# Side-chain changes in a nanobody against YqeK

The target was YqeK, a symmetrical bis(5'-nucleosyl)-tetraphosphatase from Bacillota.

Target sequence: MKSIFEEYTAGFQLTGDTVRDTVTFLKHNGFLDTAEHSMRVAEETVRIAKMYQGNEEAAEAAGYLHDISVVIPNRERAPVAERLGLEVLDAERQFPLIIHQKISRYMAREIFNVDDEEILSAIECHTTLKKNASQTDKIVFTADKVEWDQPHKAPYLDEVKKGLAVSVDRAAFAYLDYMWQRRKQLRVVHPWLEEAHSELAGTVFLQRGRGNDCELSWKW

Starting nanobody, numbered sequentially along the chain: QVQLVESGGGSVQAGGSLRLSCAASGNSLSKLSFGWFRQAPGKEREGVAALERGGASAYYADSVKGRFTVSLDNAKNTVYLQMNSLKPEDTALYYCAASKGRLDIEYFIAEFWAYWGQGTQVTVSA

All structures and binding outcomes here were computed, not measured.

## 1. Positions 56, 107 and 109

The first candidate changed the binder's alanine 56 to serine in CDR2, with tyrosine 107 to asparagine and isoleucine 109 to glutamate in CDR3. Predicted affinity fell sharply, so the starting design remained the current lead.

Tyr107 had rested against target Phe95 and hydrogen-bonded to Arg187, while Ile109 lay against target Met179, Arg182, Gln185 and Leu186. No reliable pose emerged, plausibly because polar side chains suited these partly greasy surfaces poorly.

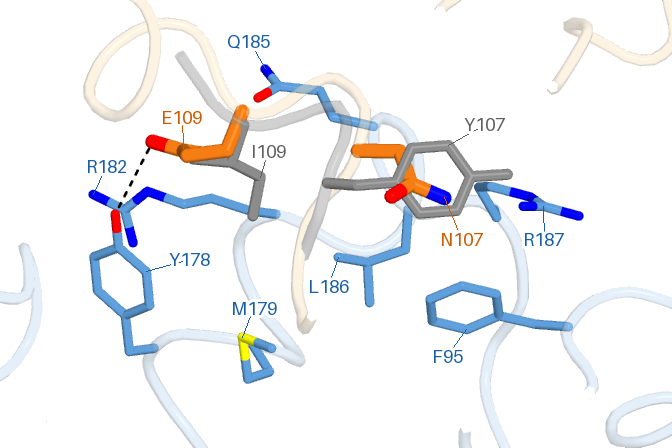
Isoleucine 109 to glutamate and tyrosine 107 to asparagine (old side chains gray, new orange), with target Phe95, Met179 and Arg187 in blue. The close-ups each come from a single predicted structure, whose polar contacts are dashed; the description keeps to bonds found in a majority of the models.

## 2. Positions 56 and 100

With alanine 56 to aspartate and CDR3's lysine 100 to glutamate, the candidate outperformed the current lead in predicted binding. Both changes were kept.

Glu100 retained the backbone hydrogen bond to target Gln150 and added packing against Pro151, which may have helped. Asp56, like the alanine, only grazed target Arg75.

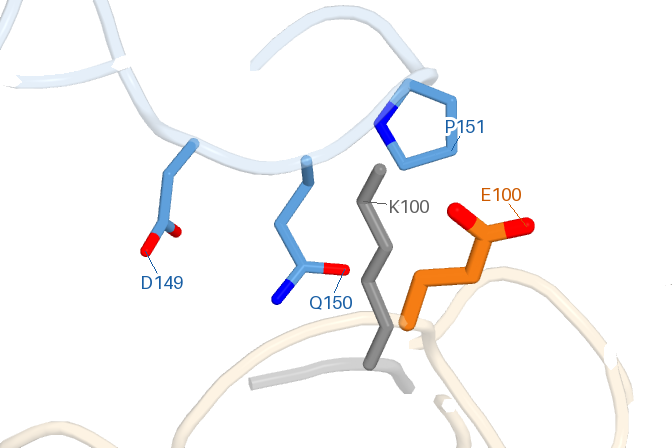
Lysine 100 to glutamate, beside target Asp149, Gln150 and Pro151.

## 3. Positions 57 and 112

Next came serine 57 to alanine in CDR2 and phenylalanine 112 to valine in CDR3. Of the two designs, the candidate was the better predicted binder and became the current lead.

Phe112 had spanned target Trp148, Pro155, Tyr156, Tyr178 and Met179. Valine kept only Trp148 and the backbone hydrogen bond to target His152. However, Ala57 settled against target Asn74, which serine had only brushed, and binder Asp56 gained contacts with target Pro73 and Asn74. A closer CDR2 fit may have outweighed the lost aromatic packing.

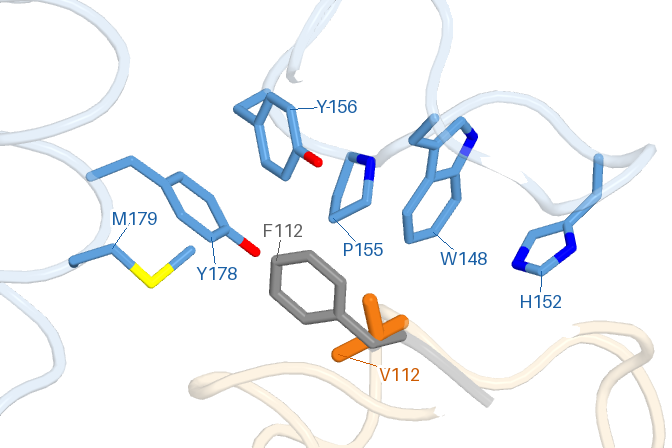
Phenylalanine 112 to valine, among target Trp148, His152, Pro155 and Tyr178.

## 4. Positions 53 and 108

Changing arginine 53 to asparagine in CDR2 and phenylalanine 108 to asparagine in CDR3 brought a large loss of predicted affinity. Neither was kept.

Arg53 had formed a salt bridge with target Asp33, whereas Phe108 only skimmed target Gln185. The missing charge pair was a reasonable suspect, though there was no dependable pose to inspect.

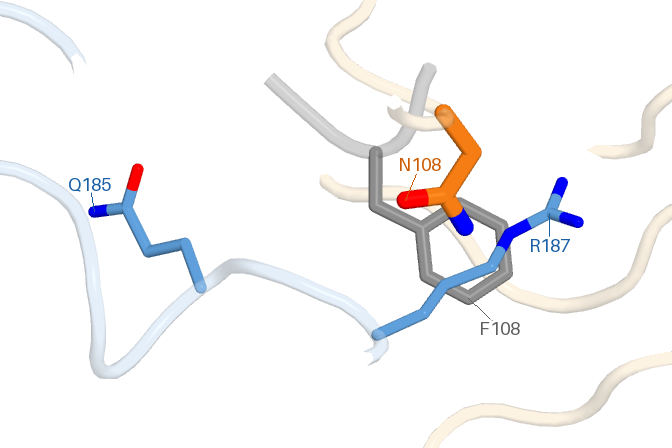
Phenylalanine 108 to asparagine, near target Gln185 and Arg187.

## 5. Positions 59, 105 and 108

This candidate combined tyrosine 59 to isoleucine, isoleucine 105 to valine and phenylalanine 108 to serine. Its modelled binding fell far short of the current lead's, and it was dropped.

CDR2's Tyr59 and CDR3's Ile105 had both leaned on target Phe95, with Ile105 also reaching Ile98. Smaller side chains may have left this hydrophobic patch poorly covered, but the candidate could not be placed with confidence.

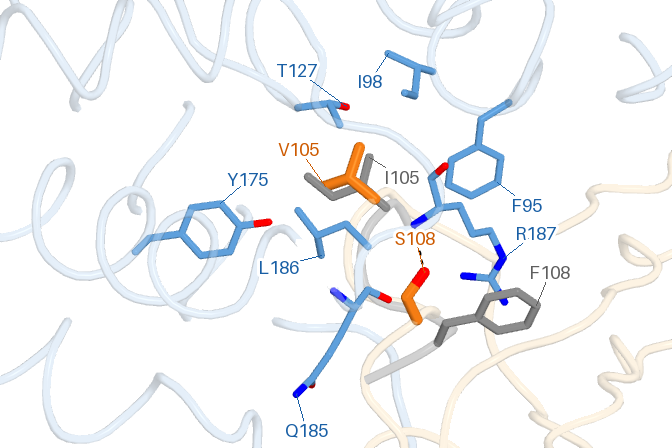
Isoleucine 105 to valine and phenylalanine 108 to serine, with target Phe95, Ile98 and Gln185.

## 6. Positions 105 and 113

The changes were isoleucine 105 to leucine and tryptophan 113 to tyrosine, both in CDR3. Neither design was clearly the better predicted binder, so the current lead stayed.

Leu105 kept target Ile98 and traded Phe95 for Thr127, suggesting room for a differently branched side chain of equal size. Trp113 had hardly touched target His152, so tyrosine's lack of steady contact probably cost little.

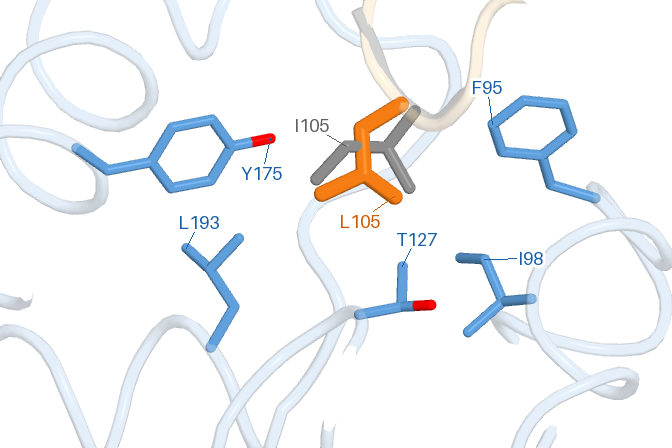
Isoleucine 105 to leucine, among target Phe95, Ile98 and Thr127.

## 7. Positions 53, 112 and 113

Arginine 53 to glutamine, valine 112 to isoleucine and tryptophan 113 to asparagine together gave a steep loss in predicted affinity and were discarded.

No trustworthy pose was found. Neutral glutamine could not preserve the salt bridge to target Asp33, echoing candidate 4, although crowding by Ile112 near target Trp148, or losing the binder's tryptophan, could also have mattered.

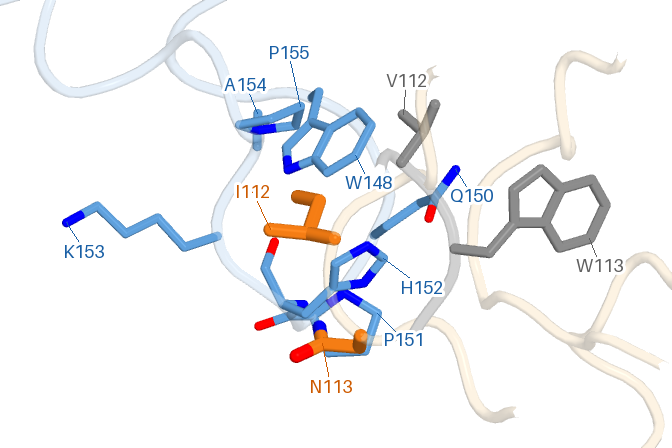
Valine 112 to isoleucine and tryptophan 113 to asparagine, overlaid on the earlier design's pose near target Trp148, His152 and Pro155.

## 8. Positions 56 and 100

Changing aspartate 56 to alanine and glutamate 100 to lysine restored two starting residues. The candidate underperformed the current lead in predicted binding, so both acids stayed.

Ala56 gave up packing against target Pro73 and hydrogen bonds with Asn74 and Arg75. Lys100 exchanged contact with target Pro151 for a backbone hydrogen bond to Gln150. This agreed with candidate 2, again without separating the positions.

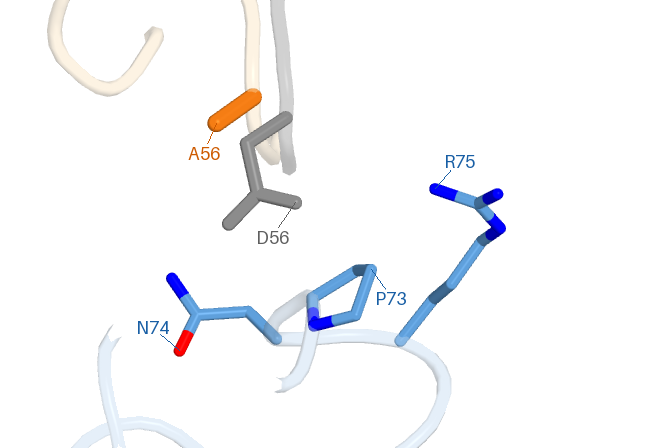
Aspartate 56 to alanine, beside target Pro73, Asn74 and Arg75.

## 9. Positions 102, 104 and 109

CDR3 received arginine 102 to glutamine, aspartate 104 to phenylalanine and isoleucine 109 to histidine. Of the two designs, the current lead remained the better predicted binder by far.

Gln102 lost arginine's packing against target Phe31 and Val70. His109 made new hydrogen bonds but left the hydrophobic target residues Met179 and Leu186. Phe104's new contacts with target Trp148 and Gln150 apparently could not compensate.

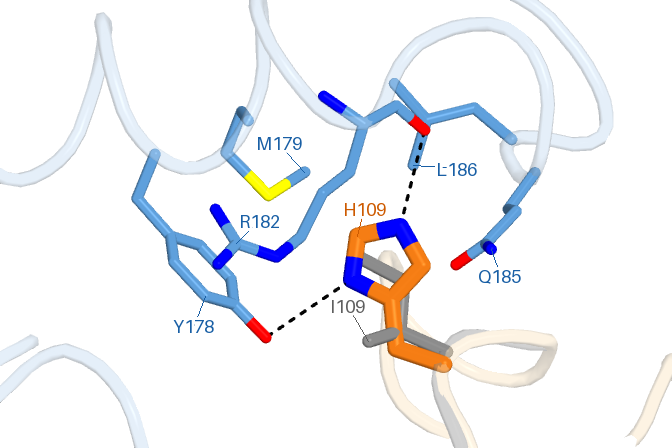
Isoleucine 109 to histidine, among target Tyr178, Met179, Arg182 and Leu186.

## 10. Positions 32, 107 and 109

Leucine 32 to tyrosine in CDR1, tyrosine 107 to leucine and isoleucine 109 to leucine produced a gain in predicted affinity. All three were carried forward.

Leu107 kept target Phe95 but released Arg187, and Leu109 kept target Met179, Arg182 and Gln185 but released Leu186. Unlike in candidate 1, both positions stayed hydrophobic. Tyr32 made no steady contact. These contacts alone did not explain the gain, though elsewhere binder Glu44 gained a hydrogen bond to target Gln185, and binder Tyr59 reached target Leu97.

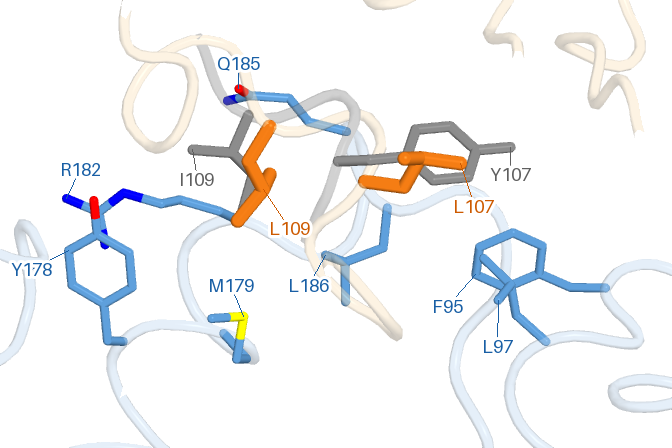
Isoleucine 109 to leucine and tyrosine 107 to leucine, with target Phe95, Met179 and Arg182.

## 11. Positions 104, 108 and 115

With aspartate 104 to glutamate, phenylalanine 108 to valine and tyrosine 115 to leucine, all in CDR3, modelled binding badly trailed the current lead's. The changes were dropped.

Asp104 had rested against target Thr127. The longer glutamate hydrogen-bonded there but approached target Asp67 and Asp144, probably causing repulsion. Position 108 moved from target Arg187 to Leu186, and position 115 lost its faint contact with target Pro151.

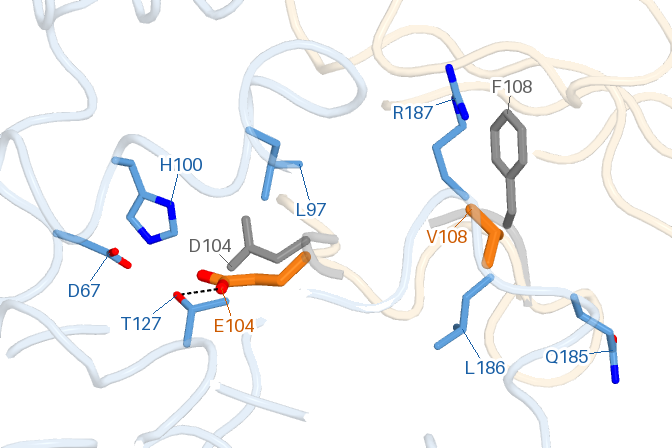
Aspartate 104 to glutamate and phenylalanine 108 to valine, with target Asp67, Thr127, Leu186 and Arg187.

## 12. Positions 102, 106 and 113

This candidate changed arginine 102 to lysine, glutamate 106 to arginine and tryptophan 113 to leucine. The current lead was much the better predicted binder and was retained.

Lys102 preserved the salt bridge to target Asp67, but position 106 left target Met179 for Phe95 and Leu186, and Leu113 had no stable contact. The pose shifted, and binder Arg53 lost target Asp33. The charge reversal at 106 may have contributed, but it was never tested alone.

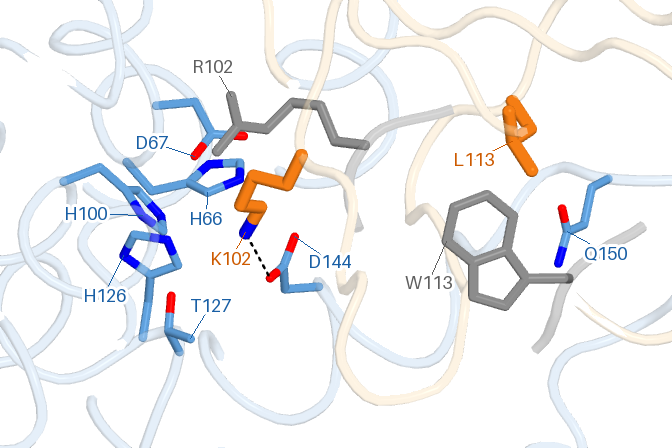
Arginine 102 to lysine and tryptophan 113 to leucine, with target Asp67, His100 and Gln150.

## 13. Positions 102, 107 and 108

Arginine 102 to threonine, leucine 107 to isoleucine and phenylalanine 108 to arginine caused a heavy loss of predicted affinity and were not kept.

Without a credible pose, the reasons stayed tentative. Threonine could not form the salt bridge to target Asp67, isoleucine may have fitted target Phe95 differently, and Arg108 put positive charge where a ring had met target Arg187.

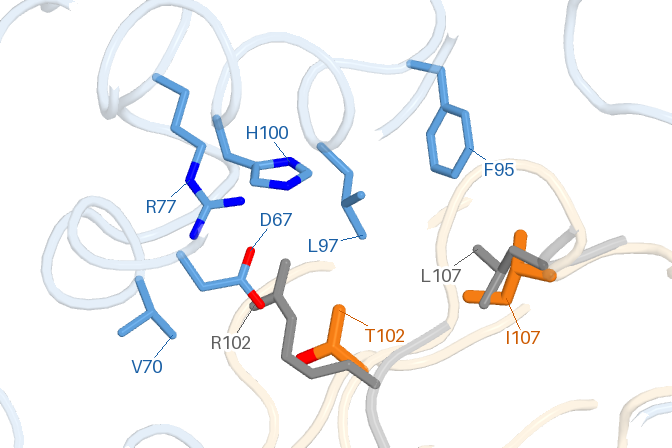
Arginine 102 to threonine and leucine 107 to isoleucine, with target Asp67, Arg77 and Phe95.

## 14. Positions 99 and 108

The candidate with serine 99 to alanine and phenylalanine 108 to tyrosine, both in CDR3, greatly underperformed the current lead in predicted binding and was set aside.

Ala99 lost the hydrogen bond to target Gln150. Tyr108 kept target Arg187 and added Phe95, yet binder framework residues Glu44 and Tyr60 lost their hydrogen bonds to target Gln185 and Arg187. The added hydroxyl may have disturbed that region.

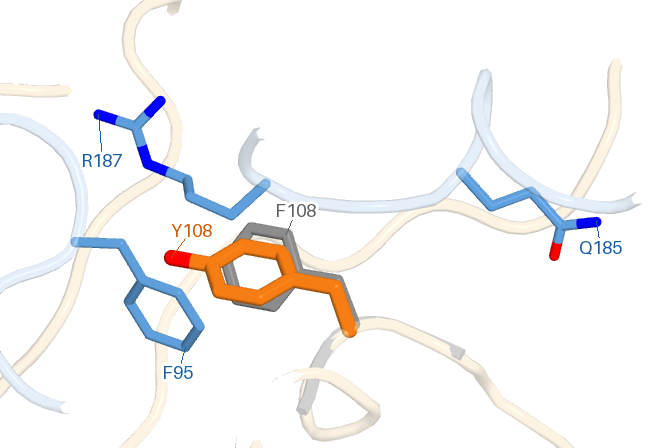
Phenylalanine 108 to tyrosine, near target Phe95, Gln185 and Arg187.

## 15. Positions 52 and 99

Here glutamate 52 to aspartate in CDR2 accompanied serine 99 to alanine. Neither design came out ahead in predicted binding, and the current lead stayed.

The shorter Asp52 still hydrogen-bonded to target Asn74 and also packed against it. Ala99 again lost the bond to target Gln150. That pointed to Tyr108 as candidate 14's likelier problem, unless Asp52 masked a cost here.

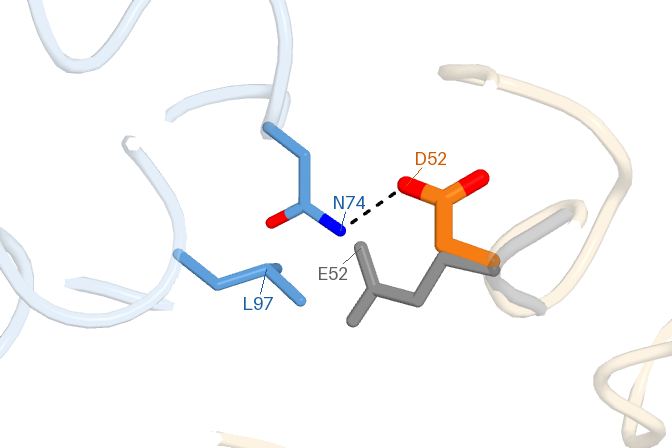
Glutamate 52 to aspartate, beside target Asn74 and Leu97.

## What the predictions favored

Candidate 10, which also carried the changes from candidates 2 and 3, was best overall. Its interface was confidently modelled, and its predicted binding was far better than the starting design's.

Final sequence: QVQLVESGGGSVQAGGSLRLSCAASGNSLSKYSFGWFRQAPGKEREGVAALERGGDAAYYADSVKGRFTVSLDNAKNTVYLQMNSLKPEDTALYYCAASEGRLDIELFLAEVWAYWGQGTQVTVSA

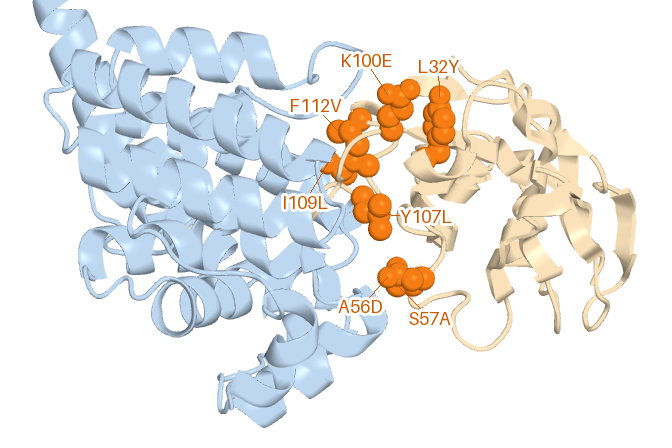
The final complex, with the target pale blue, the binder pale orange and side chains that differ from the start as orange spheres.

The predictions favored hydrophobic cover for target Phe95, Leu97, Ile98 and Met179, supplied by binder Tyr59, isoleucine or leucine at 105, and leucines at 107 and 109. Valine at 112 sufficed against target Trp148, and Phe108 lay against target Arg187.

Around that packing, they favored binder Arg53 and Arg102 opposite target Asp33 and Asp67, either acid at 52 for target Asn74, binder Asp56 together with Glu100, and a small Ala57.

They disfavored candidates with polar residues at binder position 109, neutral ones at 53, larger ones replacing Asp104, or any tested replacement of Arg102 or Phe108. Each of those changes came with others, so these cautions remained inferences.